User: The target is a DUF4440 domain-containing protein: MLLLTISCSTSKKNSRENIASPLPSELYNTIASLDRAMFDAFNNRDFIVLQSFLSEELEFYHDLGGITNYSQNIEAFKKAFTSDRKLRRALVAGSMEVYPIKDFGAVQTGVHRFYVTEKGQQEKLSSEAKFVNLWQSRNGVWKITRIISYGHRENLE

The starting design is a 78-residue minibinder: MANFSAEGVTEEDMRAFYEVYGPRFERLLRKARERGVEISEEEALRLVVGFSRFYGQVVFEMYSDDEIAEELEEAARQ

Predicted complex (target, then binder):
């Protein structure tokens, strides 16, 4: 389906090549755990934990919204969390890929969906987008420095 | 004065936004007009795009249609 045409596997074992690289599954699991923790914070409106995943050097590149910095995104989350409308972010199964970036961290790509719950209504699928996160590792601490969000679609149901 | 700025919103920005969010925009415009706002479709779209860019896309995605329509009403009155 669509995910099969976009999600190229990066699970090649480094033993297949002359160049020794970290196993993709080890880095993949690290980023997957970070992504789950960050999504849990977002979905539960845990602003403090969510903020801890974001670098102060953050740049968020949105295909419709343009570029926003750390302060703008922090204020945006604070404002968004005041709404009666609840948003749940879910990663599309099988869509995520992770690649190392030498001396920096990792690039994460994938597709995610947003489910909305209006007051007094059942949760429904609201939108879907493709994304790229650049994760930087400093002294074992991982933070997102760049978010690219694109290919947005609304009203999928 | 509006609580946000639509300065710098271009025709291309509005076209791209409408391609994705046109149906939602039409609901927002209708709700704003039901609240008594006198506004053209083009001006309303400019304000909605401006809202999303100023506050961040996540605010637009998380705010209800009623909450955004209220922001449009406030912006149009100023």
């Amino acid at each position: 389906m669509l995910l099969l045409t976009i999600s190229c596997s990066t699970s090649k074992k480094n033993s297949r090549e002359n160049i020794a690289s970290p196993l993709p599954s080890e880095l993949y699991n690290t980023i997957a755990s970070l992504d789950r923790a960050m999504f849990d914070a977002f979905n539960n409106r845990d602003f403090i934990v969510l903020q801890s995943f974001l670098s102060e050097e953050l740049e968020f590149y949105h295909d419709l919204g343009g570029i926003t910095n750390y302060s703008q995104n922090i204020e945006a989350f604070k404002k968004a969390f005041t709404s009666d409308r609840k948003l749940r972010r879910a990663l599309v199964a099988g869509s995520m890929e992770v690649y190392p970036i030498k001396d920096f961290g990792a690039v994460q790509t994938g597709v995610h969906r947003f489910y909305v719950t209006e007051k007094g209504q059942q949760e429904k699928l609201s939108s879907e987008a493709k994304f790229v996160n650049l994760w930087q590792s400093r002294n074992g601490v991982w933070k997102i420095t760049r978010i690219i969000s694109y290919g947005h679609r609304e009203n999928l149901e | 004065m509006a609580n946000f700025s639509a300065e710098g919103v271009t025709e291309e920005d509005m076209r791209a936004f409408y391609e994705v969010y046109g149906p939602r925009f039409e609901r927002l415009l209708r709700k704003a007009r039901e609240r008594g706002v006198e506004i053209s479709e083009e001006e309303a779209l400019r304000l909605v795009v401006g809202f999303s860019r100023f506050y961040g896309q996540v605010v637009f995605e998380m705010y209800s249609d009623d909450e955004i329509a209220e922001e449009l009403e406030e912006a149009a009155r100023q």

What is the site like?

Advisor: On the target, Phe42, Ala76, Phe77 and Ala80 offer a hydrophobic surface near Lys79. Strands contribute His62 and Leu87, and loops add Leu64, Ser83, Arg85 and His152. All structures and effects on binding here are computed estimates, not measurements.

User: What does Ser52Met do? This serine in binder helix 2 has no stable target contact.

Advisor: It gives a predicted gain and becomes the current lead. Met52 rests against target Leu64, probably burying hydrophobic surface that serine cannot reach. Binder Gln57 also gains hydrogen bonds to target Asp63 and the Leu64 backbone.

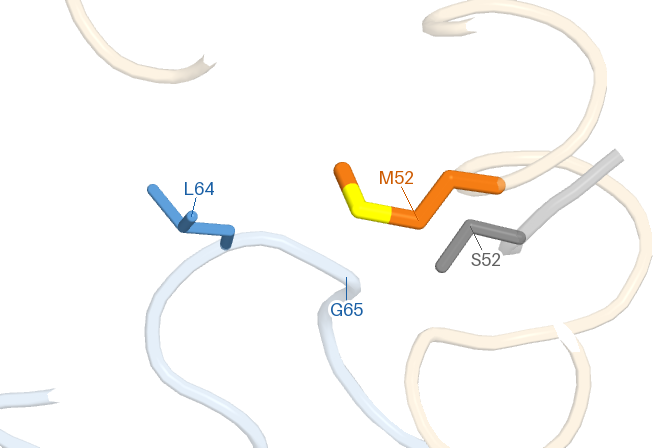
Ser52Met, with the old side chain gray, the new one orange, and target Leu64 and Gly65 blue. Throughout, dashed lines are the polar contacts of just the one model drawn; the text goes by what most predictions agree on, which may be fewer bonds.

User: And Val58Tyr with Val59Tyr, in helix 3? Val58 touches target Phe60, His62 and Phe77, and Val59 touches target Ala76.

Advisor: That design is predicted to bind far worse. Neither tyrosine can be placed reliably, so crowding by the large rings is only a possible explanation.

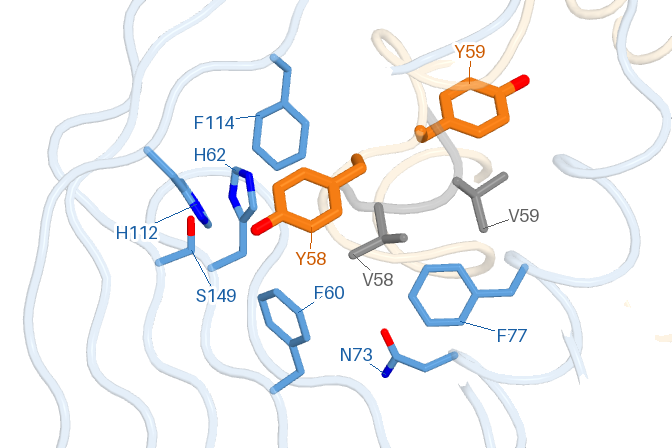
Val58Tyr and Val59Tyr with target Phe60, His62 and Phe77.

User: What about Tyr21Arg with Tyr63Phe? Tyr21 in helix 1 lies against target Leu64 and Glu154, and loop residue Tyr63 against target Lys79.

Advisor: The pair brings a predicted loss. Arg21 only grazes the target, while Phe63 contacts target Lys79 and Ala80 and bonds through its backbone to Arg85. Binder Gln57 loses its hydrogen bonds. Poorer packing at 21 may matter, but neither swap is isolated.

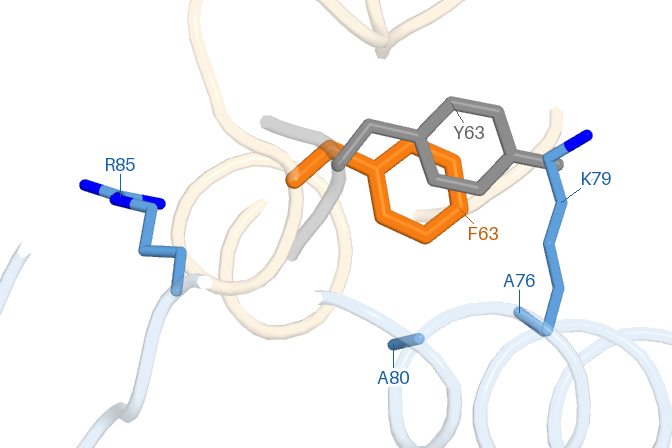
Tyr63Phe with target Lys79, Ala80 and Arg85.

User: How about Met62Ala with Tyr63Trp? Met62 in helix 3 touches target Phe42, Phe77, Ala80 and Phe81, and Tyr63 still meets target Lys79.

Advisor: A large predicted gain makes this the current lead, with Met52 retained. Ala62 fits against target Ala80 and Leu87. Trp63 contacts target Lys79 and Ser83, hydrogen-bonds to the Lys79 backbone, and bonds through its own backbone to Arg85. A small residue beside a broad ring may seat the helix end better, though the credit cannot be divided.

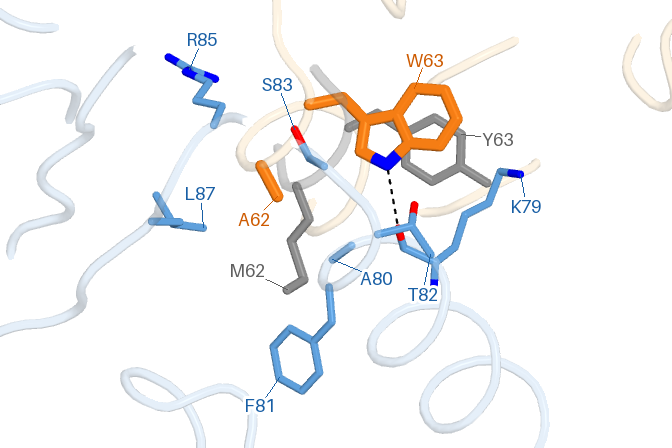
Met62Ala and Tyr63Trp with target Lys79, Ala80, Ser83 and Leu87.

User: Binder Val59 now touches target Ala76 and Lys79. What happens with Val59Ser?

Advisor: Binding is predicted to be worse. Ser59 hardly reaches Ala76, and binder Tyr55 and Trp63 both lose contacts. Valine's nonpolar branches likely support the packing around target Lys79.

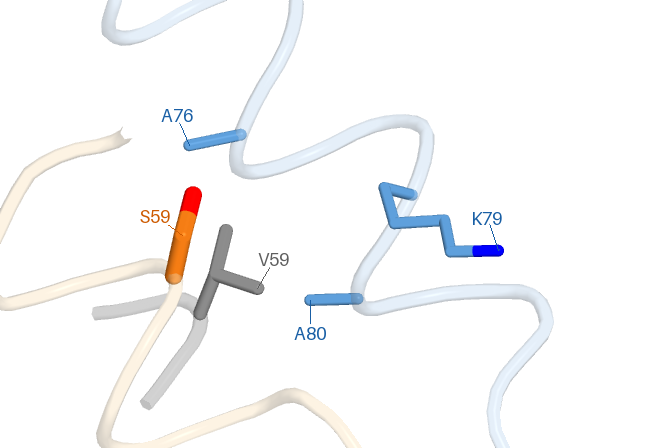
Val59Ser with target Ala76, Lys79 and Ala80.

User: What of Gln57Asn with Glu61Asn, in helix 3? Gln57 touches target His62 and Leu64 and hydrogen-bonds to Asp63 and the Leu64 and Gly65 backbones. Glu61 bonds to target His152 and, through its own backbone, Arg85.

Advisor: The predicted loss is large. Asn57 lies against target Phe60 and His62 without hydrogen bonds, and Asn61 keeps only the backbone bond. The shorter amides may be left without polar partners, and either could be responsible.

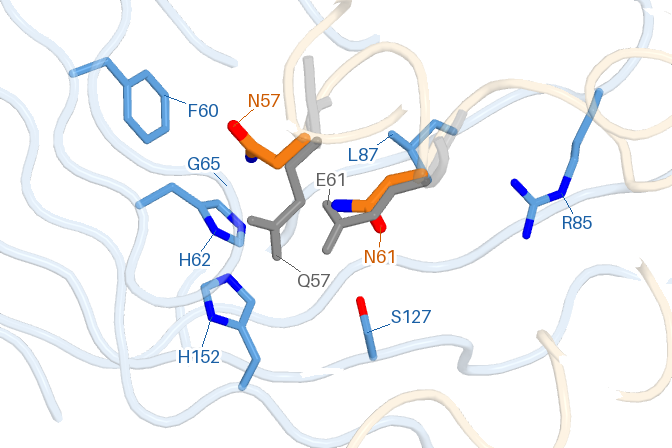
Gln57Asn and Glu61Asn with target Phe60, His62, Arg85 and His152.

User: And Gln57Glu alone, starting from those same contacts with target residues 62 to 65?

Advisor: It is predicted to bind far worse. Glu57 hydrogen-bonds to target His62 and His152 in place of glutamine's partners. Partly burying a negative charge near target Asp63 may cost more than these bonds repay.

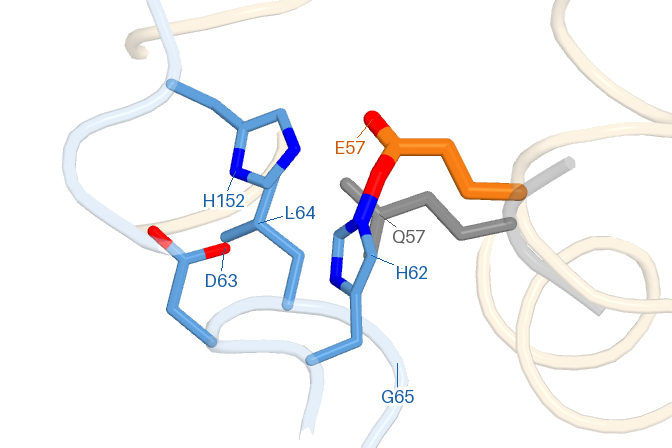
Gln57Glu with target His62, Asp63 and His152.

User: What about Gln57Tyr with Val58Ala? Gln57 has its bonds to the target loop, and Val58 rests on target Phe77.

Advisor: This design shows a predicted loss. Tyr57 contacts target His62, Phe114 and His152 without those bonds, while Ala58 still reaches target Phe77. Extra bulk at 57 or reduced packing at 58 could explain it.

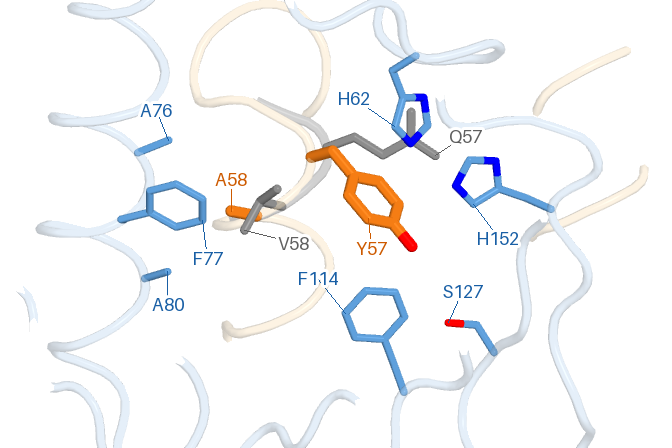
Gln57Tyr and Val58Ala with target His62, Phe77, Phe114 and His152.

User: And Pro23Arg with Trp63Phe? Pro23 in helix 1 skims target Glu154, while Trp63 engages target Lys79, Ser83 and Arg85.

Advisor: Predicted binding is about the same, so the current lead stays. Arg23 remains peripheral. Phe63 keeps the packing and the bond to target Arg85 but loses the one to the Lys79 backbone. That bond may be dispensable, unless the swaps offset each other.

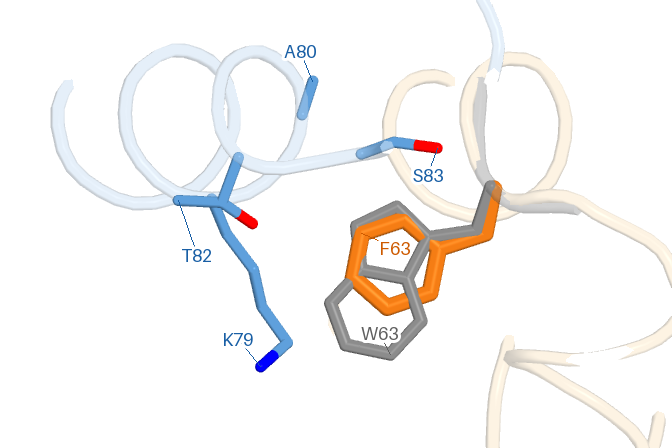
Trp63Phe with target Lys79, Ala80 and Ser83.

User: How does Tyr55Lys with Gln57Ile fare? Tyr55 in helix 2 leans on target Lys79, and Gln57 contacts target residues 62 to 65.

Advisor: Together they cause a large predicted loss. Lys55 puts a positive charge near target Lys79, and Ile57 meets target Phe60 and His62 without hydrogen bonds. Repulsion and an awkward branched shape are both plausible causes.

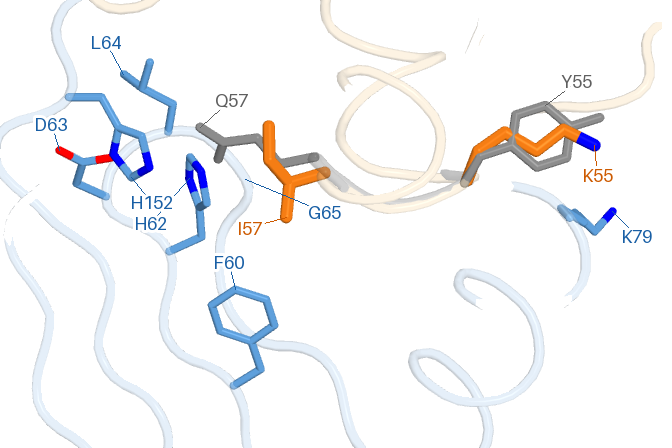
Tyr55Lys and Gln57Ile with target Phe60, His62 and Lys79.

User: Val20 in binder helix 1 touches target Leu64 and His152. What does Val20Ile do?

Advisor: The prediction is essentially unchanged, and valine stays. Ile20 has the same partners, suggesting that the extra carbon fits but adds little.

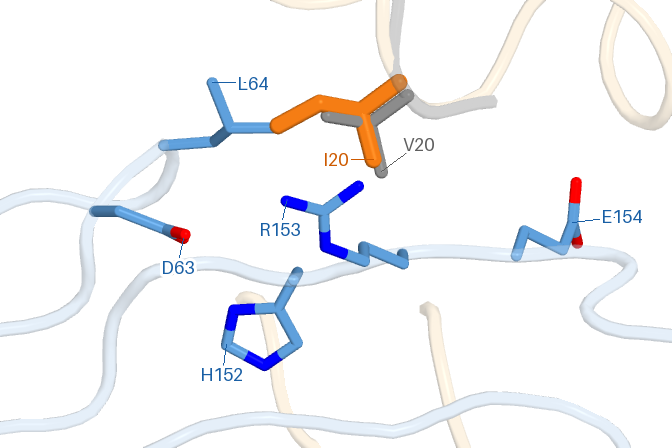
Val20Ile with target Leu64 and His152.

User: What about Val59Ile with Phe60Ile, in binder helix 3? Val59 sits on target Ala76 and Lys79, while binder Phe60 just brushes target Arg85.

Advisor: The design is predicted to bind far worse. Ile59 only grazes target Ala76, Ile60 stays marginal, and binder Tyr55 and Trp63 lose the same contacts as with Ser59. That hints at a need for valine's shape, although removing the ring at 60 may contribute.

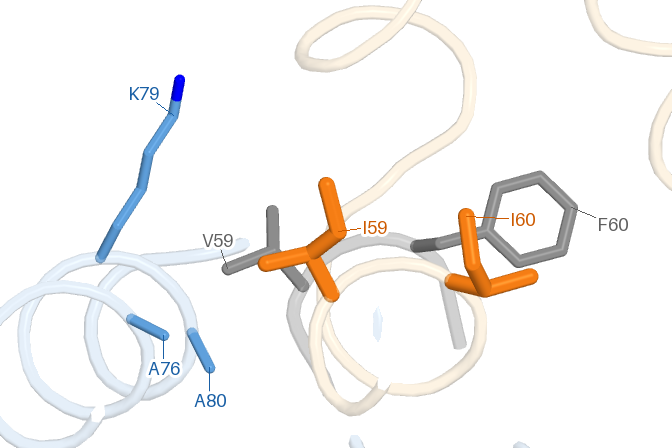
Val59Ile and Phe60Ile with target Ala76, Lys79 and Ala80.

User: And Val58Gly, where the valine contacts target Phe77?

Advisor: That is a predicted loss. Gly58 gives up Phe77 and scarcely meets target His62. Glycine probably leaves a gap, and it may also loosen the helix.

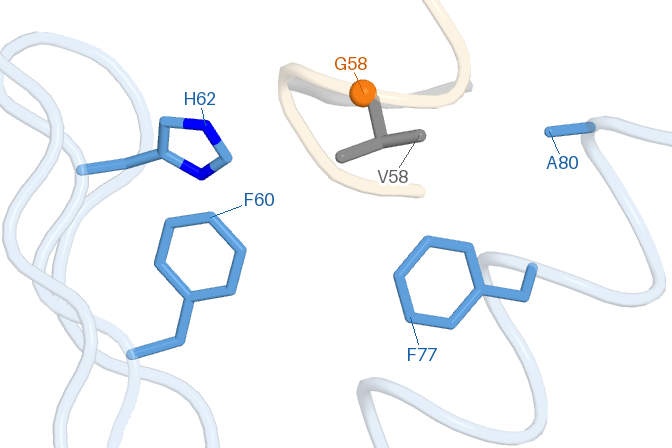
Val58Gly with target His62 and Phe77.

User: What happens with Gln57Ala? The glutamine still touches target His62 and bonds to Asp63, Leu64 and Gly65.

Advisor: It is predicted to bind better and becomes the current lead. Ala57 keeps only the His62 contact, but binder Val58 gains target Phe42 and Ala76, and binder Val20 gains target Arg153. A small, helix-favoring residue may let its neighbors settle closer, outweighing the lost bonds in a way the larger replacements do not.

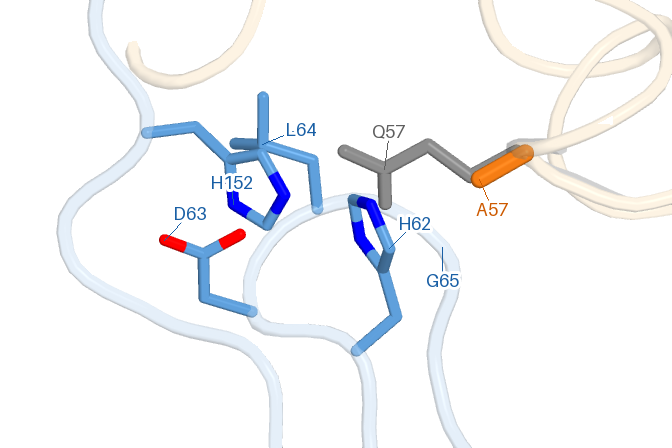
Gln57Ala with target His62, Asp63, Leu64 and Gly65.

User: How about Glu26Arg, at a helix 1 position without a lasting target contact?

Advisor: Predicted binding holds about level, so the swap is dropped. Arg26 also finds no steady partner, which likely explains why reversing the charge matters little.

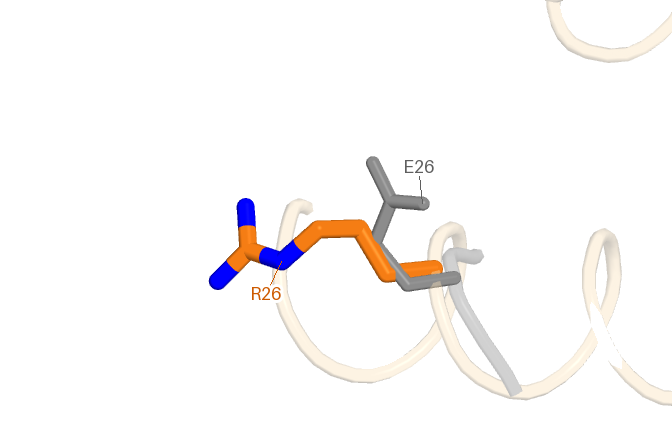
Glu26Arg, with no target residue close enough to show.

User: And Asn3Leu? This binder loop residue has no consistent target contact.

Advisor: There is no appreciable predicted change, and the current lead stands. Leu3 likewise appears to lie outside the interface.

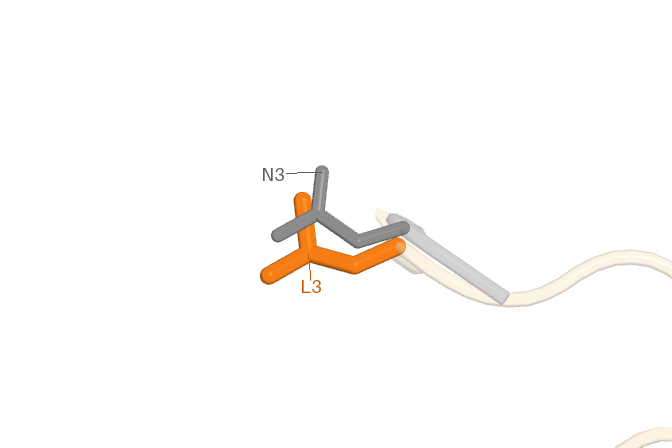
Asn3Leu, with no target residue within drawing range.

User: Which design comes out best overall?

Advisor: The one carrying Ser52Met, Gln57Ala, Met62Ala and Tyr63Trp. Its interface is modelled with confidence, and it is predicted to bind far better than the start: MANFSAEGVTEEDMRAFYEVYGPRFERLLRKARERGVEISEEEALRLVVGFMRFYGAVVFEAWSDDEIAEELEEAARQ

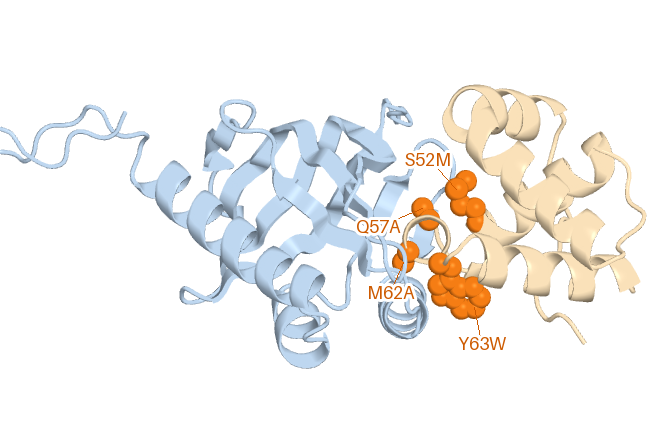
The final complex, with the target pale blue, the binder pale orange, and side chains that differ from the start as orange spheres.

User: What does this target want from a binder?

Advisor: The predictions favor compact, nonpolar side chains along binder helix 3: Ala57 against target His62, Val58 and Val59 on the target surface around Ala76 and Phe77, and Ala62 against target Ala80 and Leu87. Ala62 is supported only in combination with Trp63, whose ring lies on target Lys79 and Ser83, where phenylalanine may also serve.

Around that core, they favor hydrophobic cover for target Leu64 from binder Met52, alongside Tyr21 and valine or isoleucine at 20, with binder Tyr55 kept against target Lys79. They disfavor glutamate at 57, glycine at 58 and serine at 59. Paired swaps also caution against tyrosines at 58 and 59, bulky replacements at 57, and a positive charge beside target Lys79. Overall, close fit appears to matter more to predicted binding than keeping every hydrogen bond.